# Swapping side chains on a minibinder for ubiquitin-conjugating enzyme E2 G2

The surface in question on ubiquitin-conjugating enzyme E2 G2 runs from a helix near the start of the chain, across the face of a β-sheet, to the end of the last helix and its neighbouring loops. It mixes nonpolar side chains with charged ones. The binder is a 70-residue miniprotein with two helices.

Target sequence: MAGSALRRLMAEYKQLTLDPPEGIVAGPISEDNFFEWEALIAGPEGTCFEGGVFPARLIFPTDYPLSPPKMKFTCDMFHPNIFADGRVCISILHAPGDDPMGYELSAERWSPVQSVEKILLSVVSMLAEPNDESGANVDAAIMWREQRDEFNAIARRLVRKTLGLPA

Starting binder sequence: NKKEKEEFISNAEDAVDEFSRLIEKNIKLDSDDDDDDDDDEEEAKKAIKKAKRIILRFLLKNIKIFEKLQ

A model of the two together, with the target as the first chain:
């Protein structure tokens, strides 16, 4: 039996704050609106994103957890699975019938047993290992495959930008 | 309850330390040139200070939200 979306989000928030994953901080933007969250994601160690502090927003539907949230980075990003406007495109953010191009046939999709924590861990995994077959940013996907040094240079400039350093 | 609030605060301090560690590691890599002057050290301190401020502002907001749930 599904509880209310608010009850579920409050429970997930409590779990995330009492047992946080490494490099992830997330929670509602205010006590009056649990349907919009802010997250800070550390760039994964050993990658070109290392050292960056990447802010993002999650917007939850009123029927959560039946439907997934939408997620958007609020900083500049250059990544195959992130649209130019920051919207994140990974399989866990899509219900099974919401992938007409079949990009995510073998990848885990949204279901009510997923969680905000699993979404955020999937995003960290995406940053470390881009899925270049899912082209939210075609230029980034091509560059990741064919011009890795230039990709890394762009990523490192964006990392510095999140820290307020000159690019 | 009070024990959960204390655990939250401890986790928040750990998060600040972890983000700071990752940022320090990255800044040292970006500062790797033949120029060993104070400008490189000052740039690193400035970046770490800004990153800590961002993280602390986020966490202080979350402390207030967590208290409301208690």
């Amino acid at each position: 039996m599904a509880g209310s979306a608010l009850r579920r989000l409050m429970a997930e928030y409590k779990q995330l704050t009492l047992d946080p994953p490494e490099g992830i901080v997330a929670g509602p933007i205010s006590e009056d609106n649990f349907f919009e969250w802010e997250a800070l994601i550390a760039g994964p160690e050993g990658t070109c994103f290392e050292g960056g502090v990447f802010p993002a927003r999650l917007i939850f539907p009123t029927d959560y957890p039946l439907s997934p949230p939408k997620m958007k980075f609020t900083c500049d990003m250059f990544h195959p699975n992130i649209f130019a406007d920051g919207r994140v495109c990974i399989s866990i953010l899509h219900a099974p019938g919401d992938d007409p191009m079949g990009y995510e046939l073998s990848a885990e999709r949204w279901s009510p047993v997923q969680s905000v924590e699993k979404i955020l861990l999937s995003v960290v995994s995406m940053l470390a290992e881009p899925n270049d077959e899912s082209g939210a940013n075609v230029d980034a996907a091509i560059m990741w495959r064919e011009q890795r040094d230039e990709f890394n240079a762009i990523a490192r400039r964006l990392v510095r930008k999140t820290l307020g350093l000159p690019a | 309850n009070k024990k959960e609030k204390e655990e939250f605060i401890s986790n928040a301090e750990d998060a600040v330390d972890e983000f700071s560690r990752l940022i320090e590691k990255n800044i040292k890599l970006d500062s790797d040139d033949d120029d060993d002057d104070d400008d490189d050290e000052e740039e690193a301190k400035k970046a770490i200070k800004k990153a800590k401020r961002i993280i602390l502002r986020f966490l202080l907001k979350n402390i207030k939200i967590f208290e409301k749930l208690q």

Every structure here is a model, and every binding outcome is a prediction drawn from such models, not a measurement. Each step makes one swap in the binder and compares the result with the parent, meaning the best design so far.

## F8M

Would you expect F8M, in the binder's first helix, to destabilise the complex? No, its stability likely stays the same. The starting design has no reliable modelled position on the target. With flexible methionine replacing the aromatic ring, residue 8 rests against target T17, but that contact brings no clear advantage, and F8 stays.

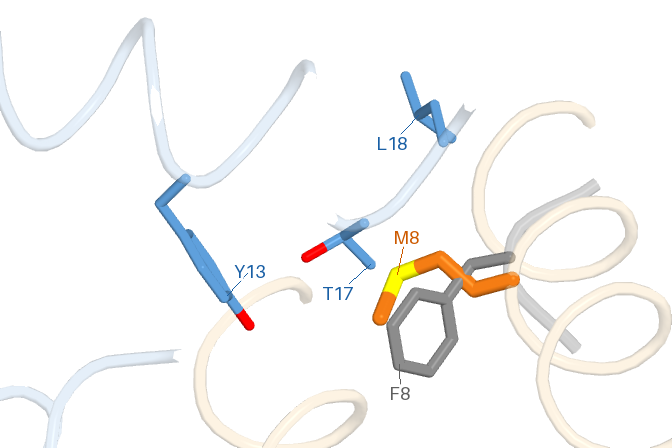
F8M beside target Y13, T17 and L18, with the old side chain in gray, the new one in orange and the target's residues in blue. Only one of the repeated predictions is pictured each time, with dashes for its possible hydrogen bonds; some don't hold up in repeat predictions, and the text doesn't count them.

## F66R

Does F66R leave binding intact? No, it is predicted to impair binding and is dropped. The swap trades an aromatic ring late in the second helix for a long, positive side chain. Losing nonpolar surface may be the cost, but neither version docks convincingly enough for contacts to confirm it.

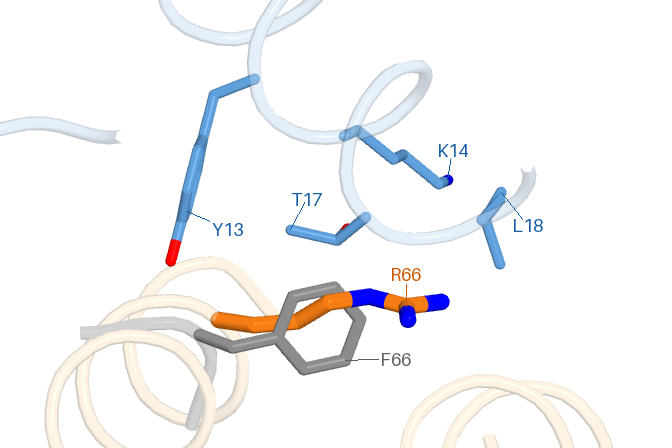
F66R with target Y13, K14, T17 and L18.

## E18D

Does E18D make the association less stable? No, predicted stability is about the same. Aspartate keeps this first-helix position negative while shortening its reach by one carbon. The binder's placement remains uncertain, and the parent keeps E18.

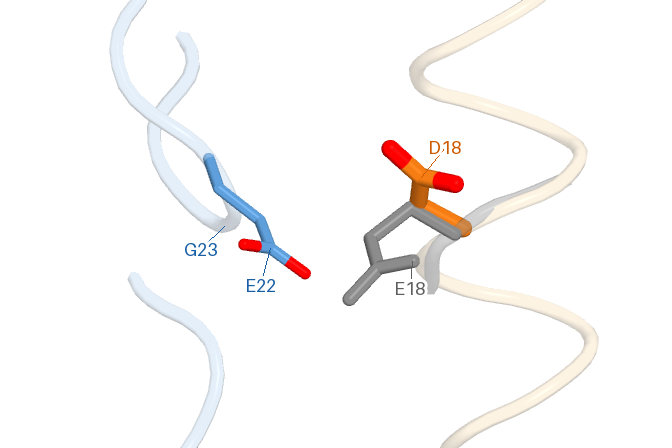
E18D with target E22 and G23.

## A51S

Would you expect A51S to destabilise the complex? Yes, it likely does, so A51 stays. Serine adds a hydroxyl to the second helix and generally favours helices less than alanine does. Either could matter, though neither model offers dependable contacts to explain the loss.

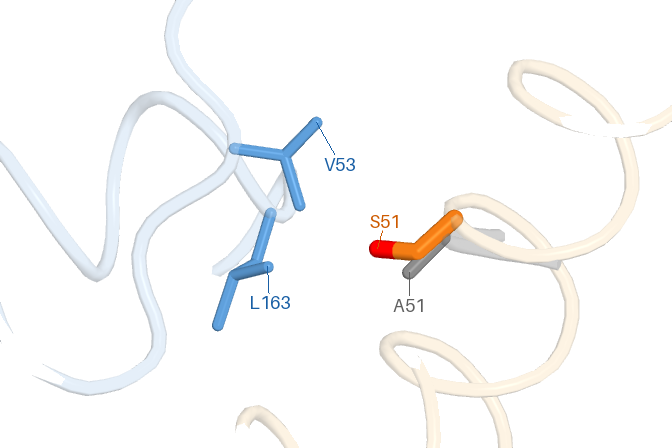
A51S with target V53 and L163.

## L69M

Does L69M leave binding intact? Yes, predicted binding is essentially untouched. Near the end of the second helix, one nonpolar side chain replaces another of similar size. How the binder sits is still unresolved, and the swap is not kept.

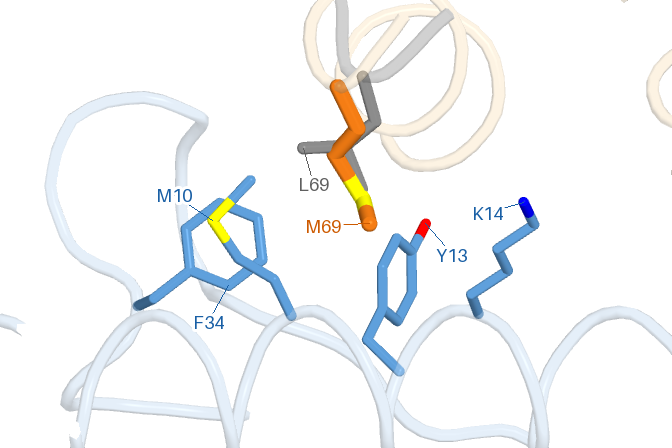
L69M with target M10, Y13, K14 and F34.

## N11Q

Does N11Q make the association less stable? No, computed stability hardly moves. Glutamine offers the same amide as asparagine, one carbon farther from the first helix. The extra reach does not settle the binder onto the target, and N11 remains.

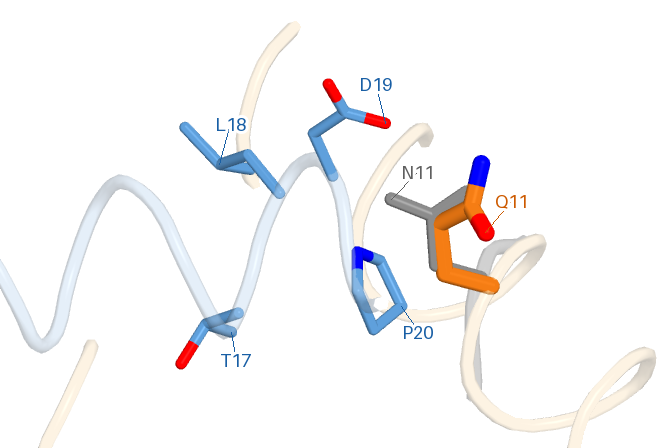
N11Q with target T17, L18, D19 and P20.

## I54T

Would you expect I54T to destabilise the complex? No, stability is likely much the same. Threonine keeps isoleucine's branched shape in the second helix but is smaller and more polar. With both versions poorly placed, the tie says little about what this position needs, and the parent is unchanged.

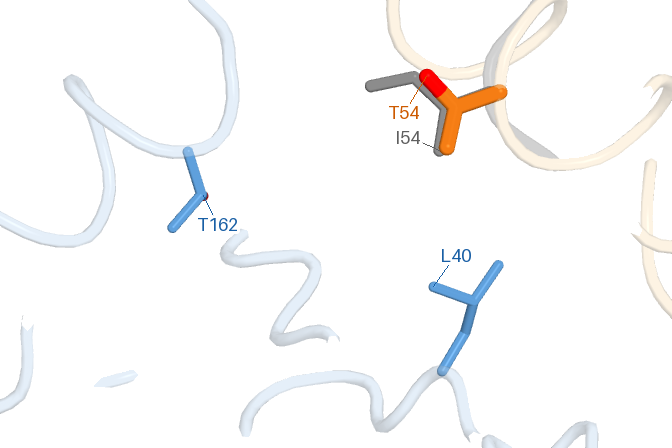
I54T with target L40 and T162.

## I65Y

Does I65Y leave binding intact? No, the prediction is for weaker binding, and I65 stays. Tyrosine puts a large ring and a hydroxyl where the second helix had a compact nonpolar group. It may be harder to accommodate, but the docking is too uncertain to show why.

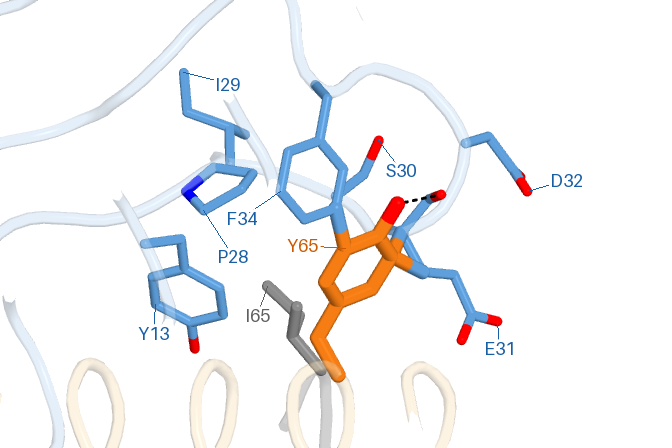
I65Y with target Y13, P28, I29, S30, E31, D32 and F34.

## F8K

Does F8K make the association less stable? No, modelled stability is about level with the parent's, which is retained. The parent's placement is uncertain, whereas lysine lies against target T17, as methionine did. Aromatic, flexible nonpolar and charged side chains all fare alike here, suggesting that this first-helix position is tolerant at this stage.

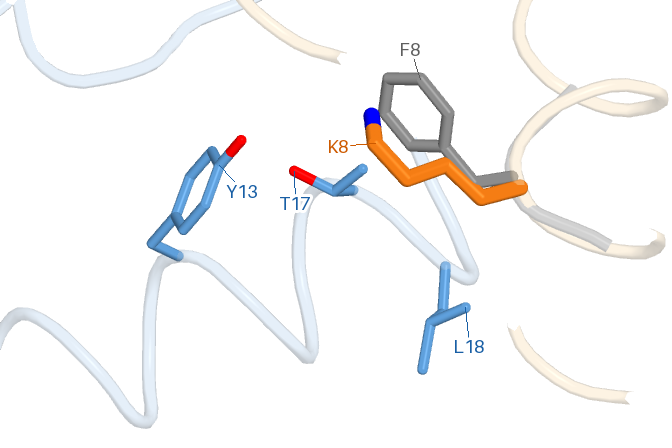
F8K with target Y13, T17 and L18.

## I55V

Would you expect I55V to destabilise the complex? No, stability probably holds about steady. Valine trims one carbon from this second-helix residue and only grazes target L40 on the sheet. The parent has no trustworthy contacts to compare, and with nothing gained, it keeps I55.

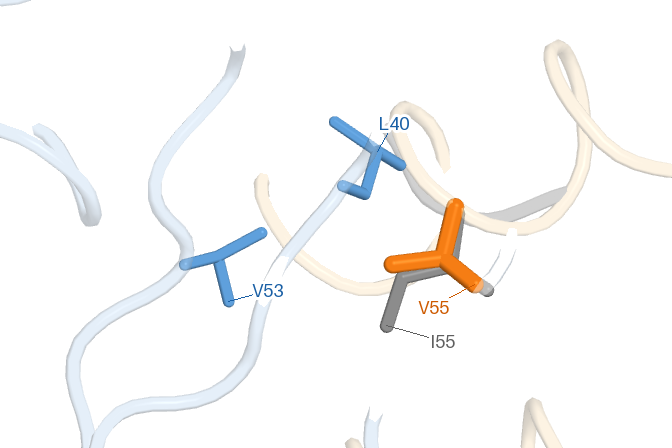
I55V with target L40 and V53.

## L22R

Does L22R leave binding intact? Yes, and it improves predicted binding, making this design the new parent. With leucine at this first-helix position, the binder has no settled placement. Arginine lies against target A42 and E45 and donates a hydrogen bond to the backbone of target G43.

Arginine's long stem can cover nonpolar surface while its tip reaches a backbone oxygen, which leucine cannot do. Its positive charge should also suit the acidic neighbourhood of target E45. Together these features plausibly help fix the binder in place.

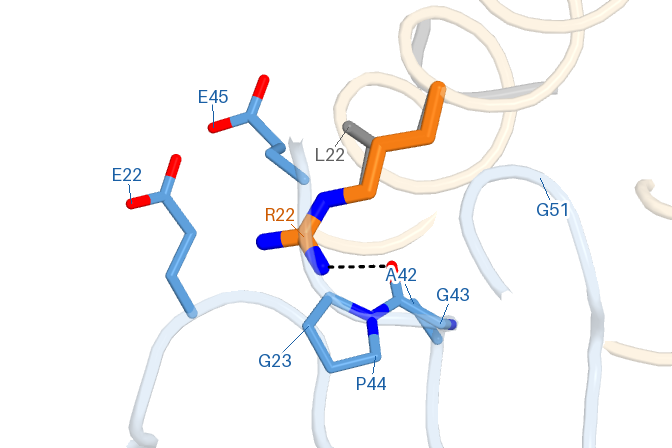
L22R with target E22, G23, A42, G43, P44, E45 and G51.

## A47V

Does A47V make the association less stable? Yes, the association is predicted to weaken, so the parent keeps A47. Both alanine and valine at this second-helix position touch target L163 and L165, at the end of the target's last helix.

The losses come elsewhere. Binder E43 gives up its salt bridge with target R160, binder K50 leaves target L163, and binder I54 leaves target L40. The bulkier valine probably props the helix away from a surface that alanine lets it approach closely.

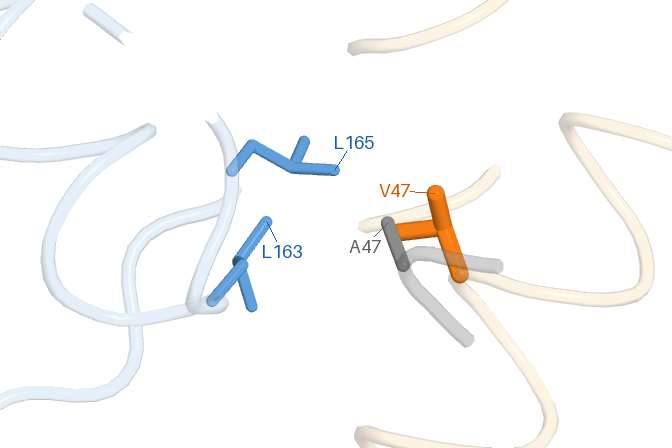
A47V with target L163 and L165.

## K50H

Would you expect K50H to destabilise the complex? No, the complex is likely stabilised, and the swap joins L22R in the parent. Lysine at this second-helix position rests on target L163. Histidine keeps that contact, adds one with target G164 and forms a hydrogen bond to the backbone of target T162.

A compact ring that can hydrogen-bond seems well suited to a helix end, where backbone oxygens are exposed. Farther along, binder K61 now meets target I29 and binder N62 meets target Y13, so some of the benefit may come from the whole helix sitting better.

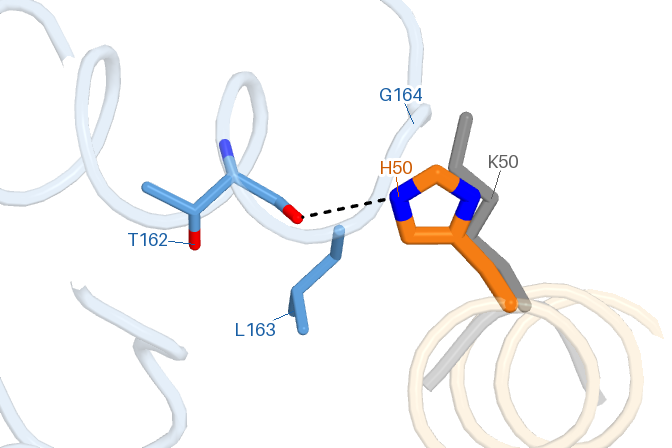
K50H with target T162, L163 and G164.

## A15V

Does A15V leave binding intact? Yes, computed binding is essentially unchanged. Alanine in the first helix only brushes target V25 on the sheet, while valine makes fuller contact. There seems to be room for the larger group but little reward for filling it, and A15 stays.

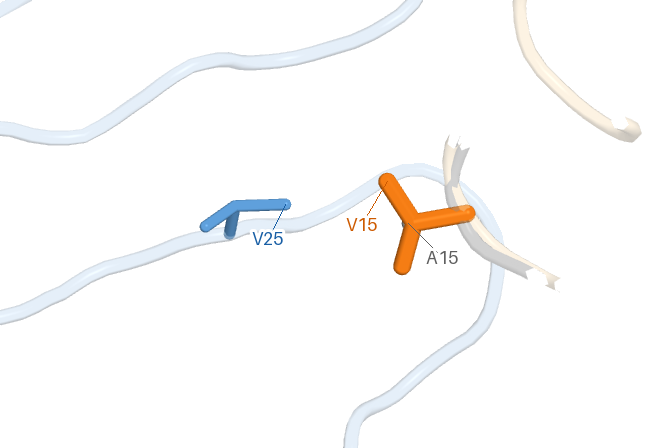
A15V with target V25.

## K68P

Does K68P make the association less stable? Yes, it is predicted to, and the swap is discarded. Lysine, near the end of the second helix, lies against target E31 and forms a salt bridge with it. Proline has no charge and scarcely reaches that loop residue. The lost pairing is a likely cause, and proline, which lacks a backbone NH, may also disturb the helix's last turn.

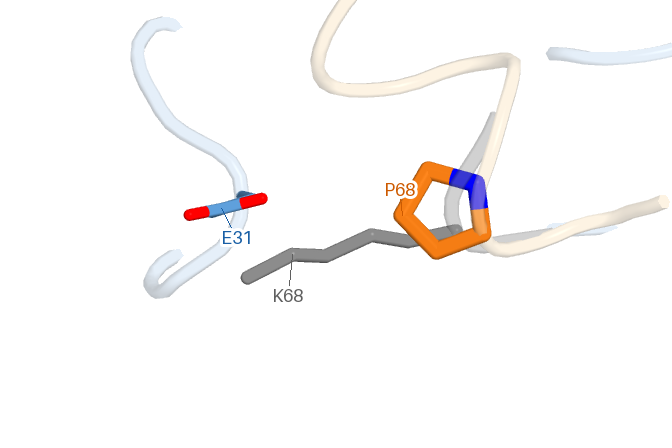
K68P with target E31.

## F58V

Would you expect F58V to destabilise the complex? No, the complex is predicted to be far more stable, and the swap is carried forward with L22R and K50H. Phenylalanine in the second helix sits on target V25, A26 and E38. Valine keeps V25 and E38, leaves A26 and picks up target L40.

Its neighbours adjust too. Binder I55 comes onto target L40, binder L59 onto target V25, and binder K61 gains a hydrogen bond to the backbone of target P28. Binder N62 loses a hydrogen bond and its packing with target Y13. The likeliest reading is that the ring is too bulky for this stretch of sheet, and valine lets the helix settle against it.

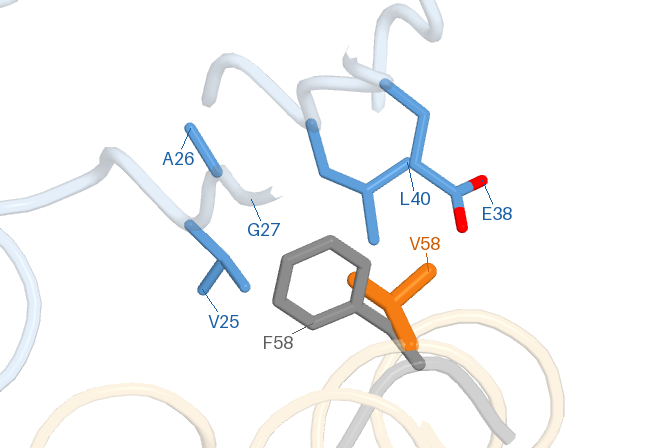
F58V with target V25, A26, G27, E38 and L40.

## N62V

Does N62V leave binding intact? No, predicted binding is far weaker, and N62 is kept. Asparagine in the second helix hydrogen-bonds to the backbone of target A26, while its own backbone bonds to target Y13. Valine retains that Y13 bond and adds nonpolar contact with the ring, but it has no polar group to offer A26.

Binder K61 also loses its bond to the backbone of target P28, and binder E7 slips off target L18. The amide appears to anchor the helix to the strand in a way that extra nonpolar contact cannot replace.

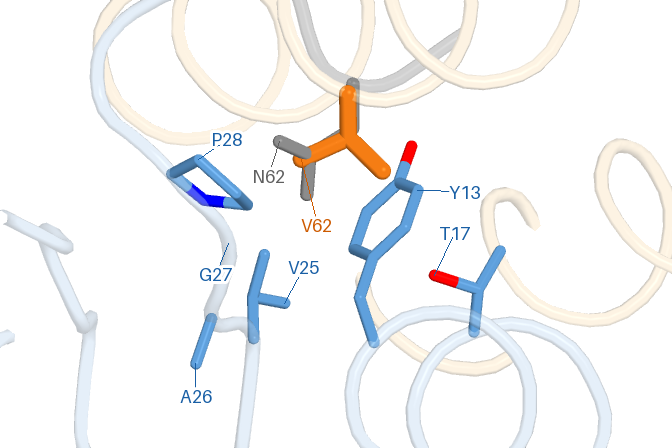
N62V with target Y13, T17, V25, A26, G27 and P28.

## The resulting design

The best design is L22R+K50H+F58V. It is predicted to bind far better than the starting design, and its interface is modelled with confidence.

Final binder sequence: NKKEKEEFISNAEDAVDEFSRRIEKNIKLDSDDDDDDDDDEEEAKKAIKHAKRIILRVLLKNIKIFEKLQ

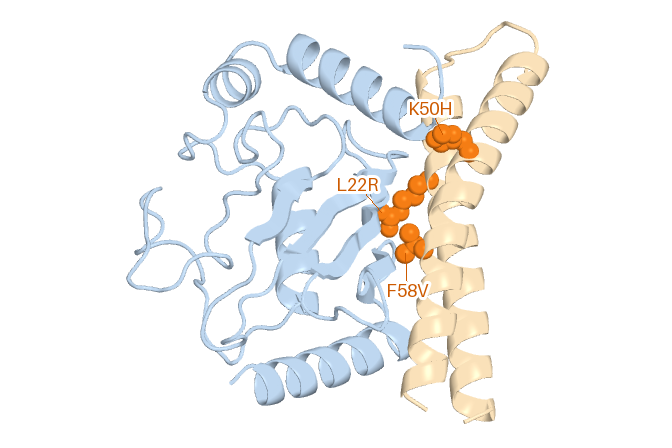
The whole final complex, with the target in pale blue, the binder in pale orange and the side chains that differ from the start as orange spheres.

## What this target wants from a binder

Over the sheet, the predictions favour modest nonpolar side chains. Binder V58, with I54, I55 and L59, covers the patch around target V25 and L40. Binder F19, never swapped, also lies across the sheet. Beside target L163 and L165, they favour a small alanine at binder position 47 and histidine at 50. That histidine still touches target L163 and G164 in the final model, although its bond to T162 is no longer seen.

They also favour polar side chains that reach the target's backbone: binder R22 to target G43, and especially binder N62 to target A26. Around the rim, opposite charges pair up, with binder K68 meeting target E31, binder R57 and K61 meeting target E38, and binder E43 meeting target R160. Of these, only K68 is tested directly.

Near the target's first helix, the final model places binder I65, F66 and L69 against target Y13 and its neighbours. This may explain, in hindsight, why I65Y and F66R fare poorly while the conservative L69M is tolerated.

The predictions argue against extra bulk at binder positions 47 and 58, serine at 51, tyrosine at 65, arginine at 66 and proline at 68. The sharpest predicted loss comes from giving up the amide at 62 for valine.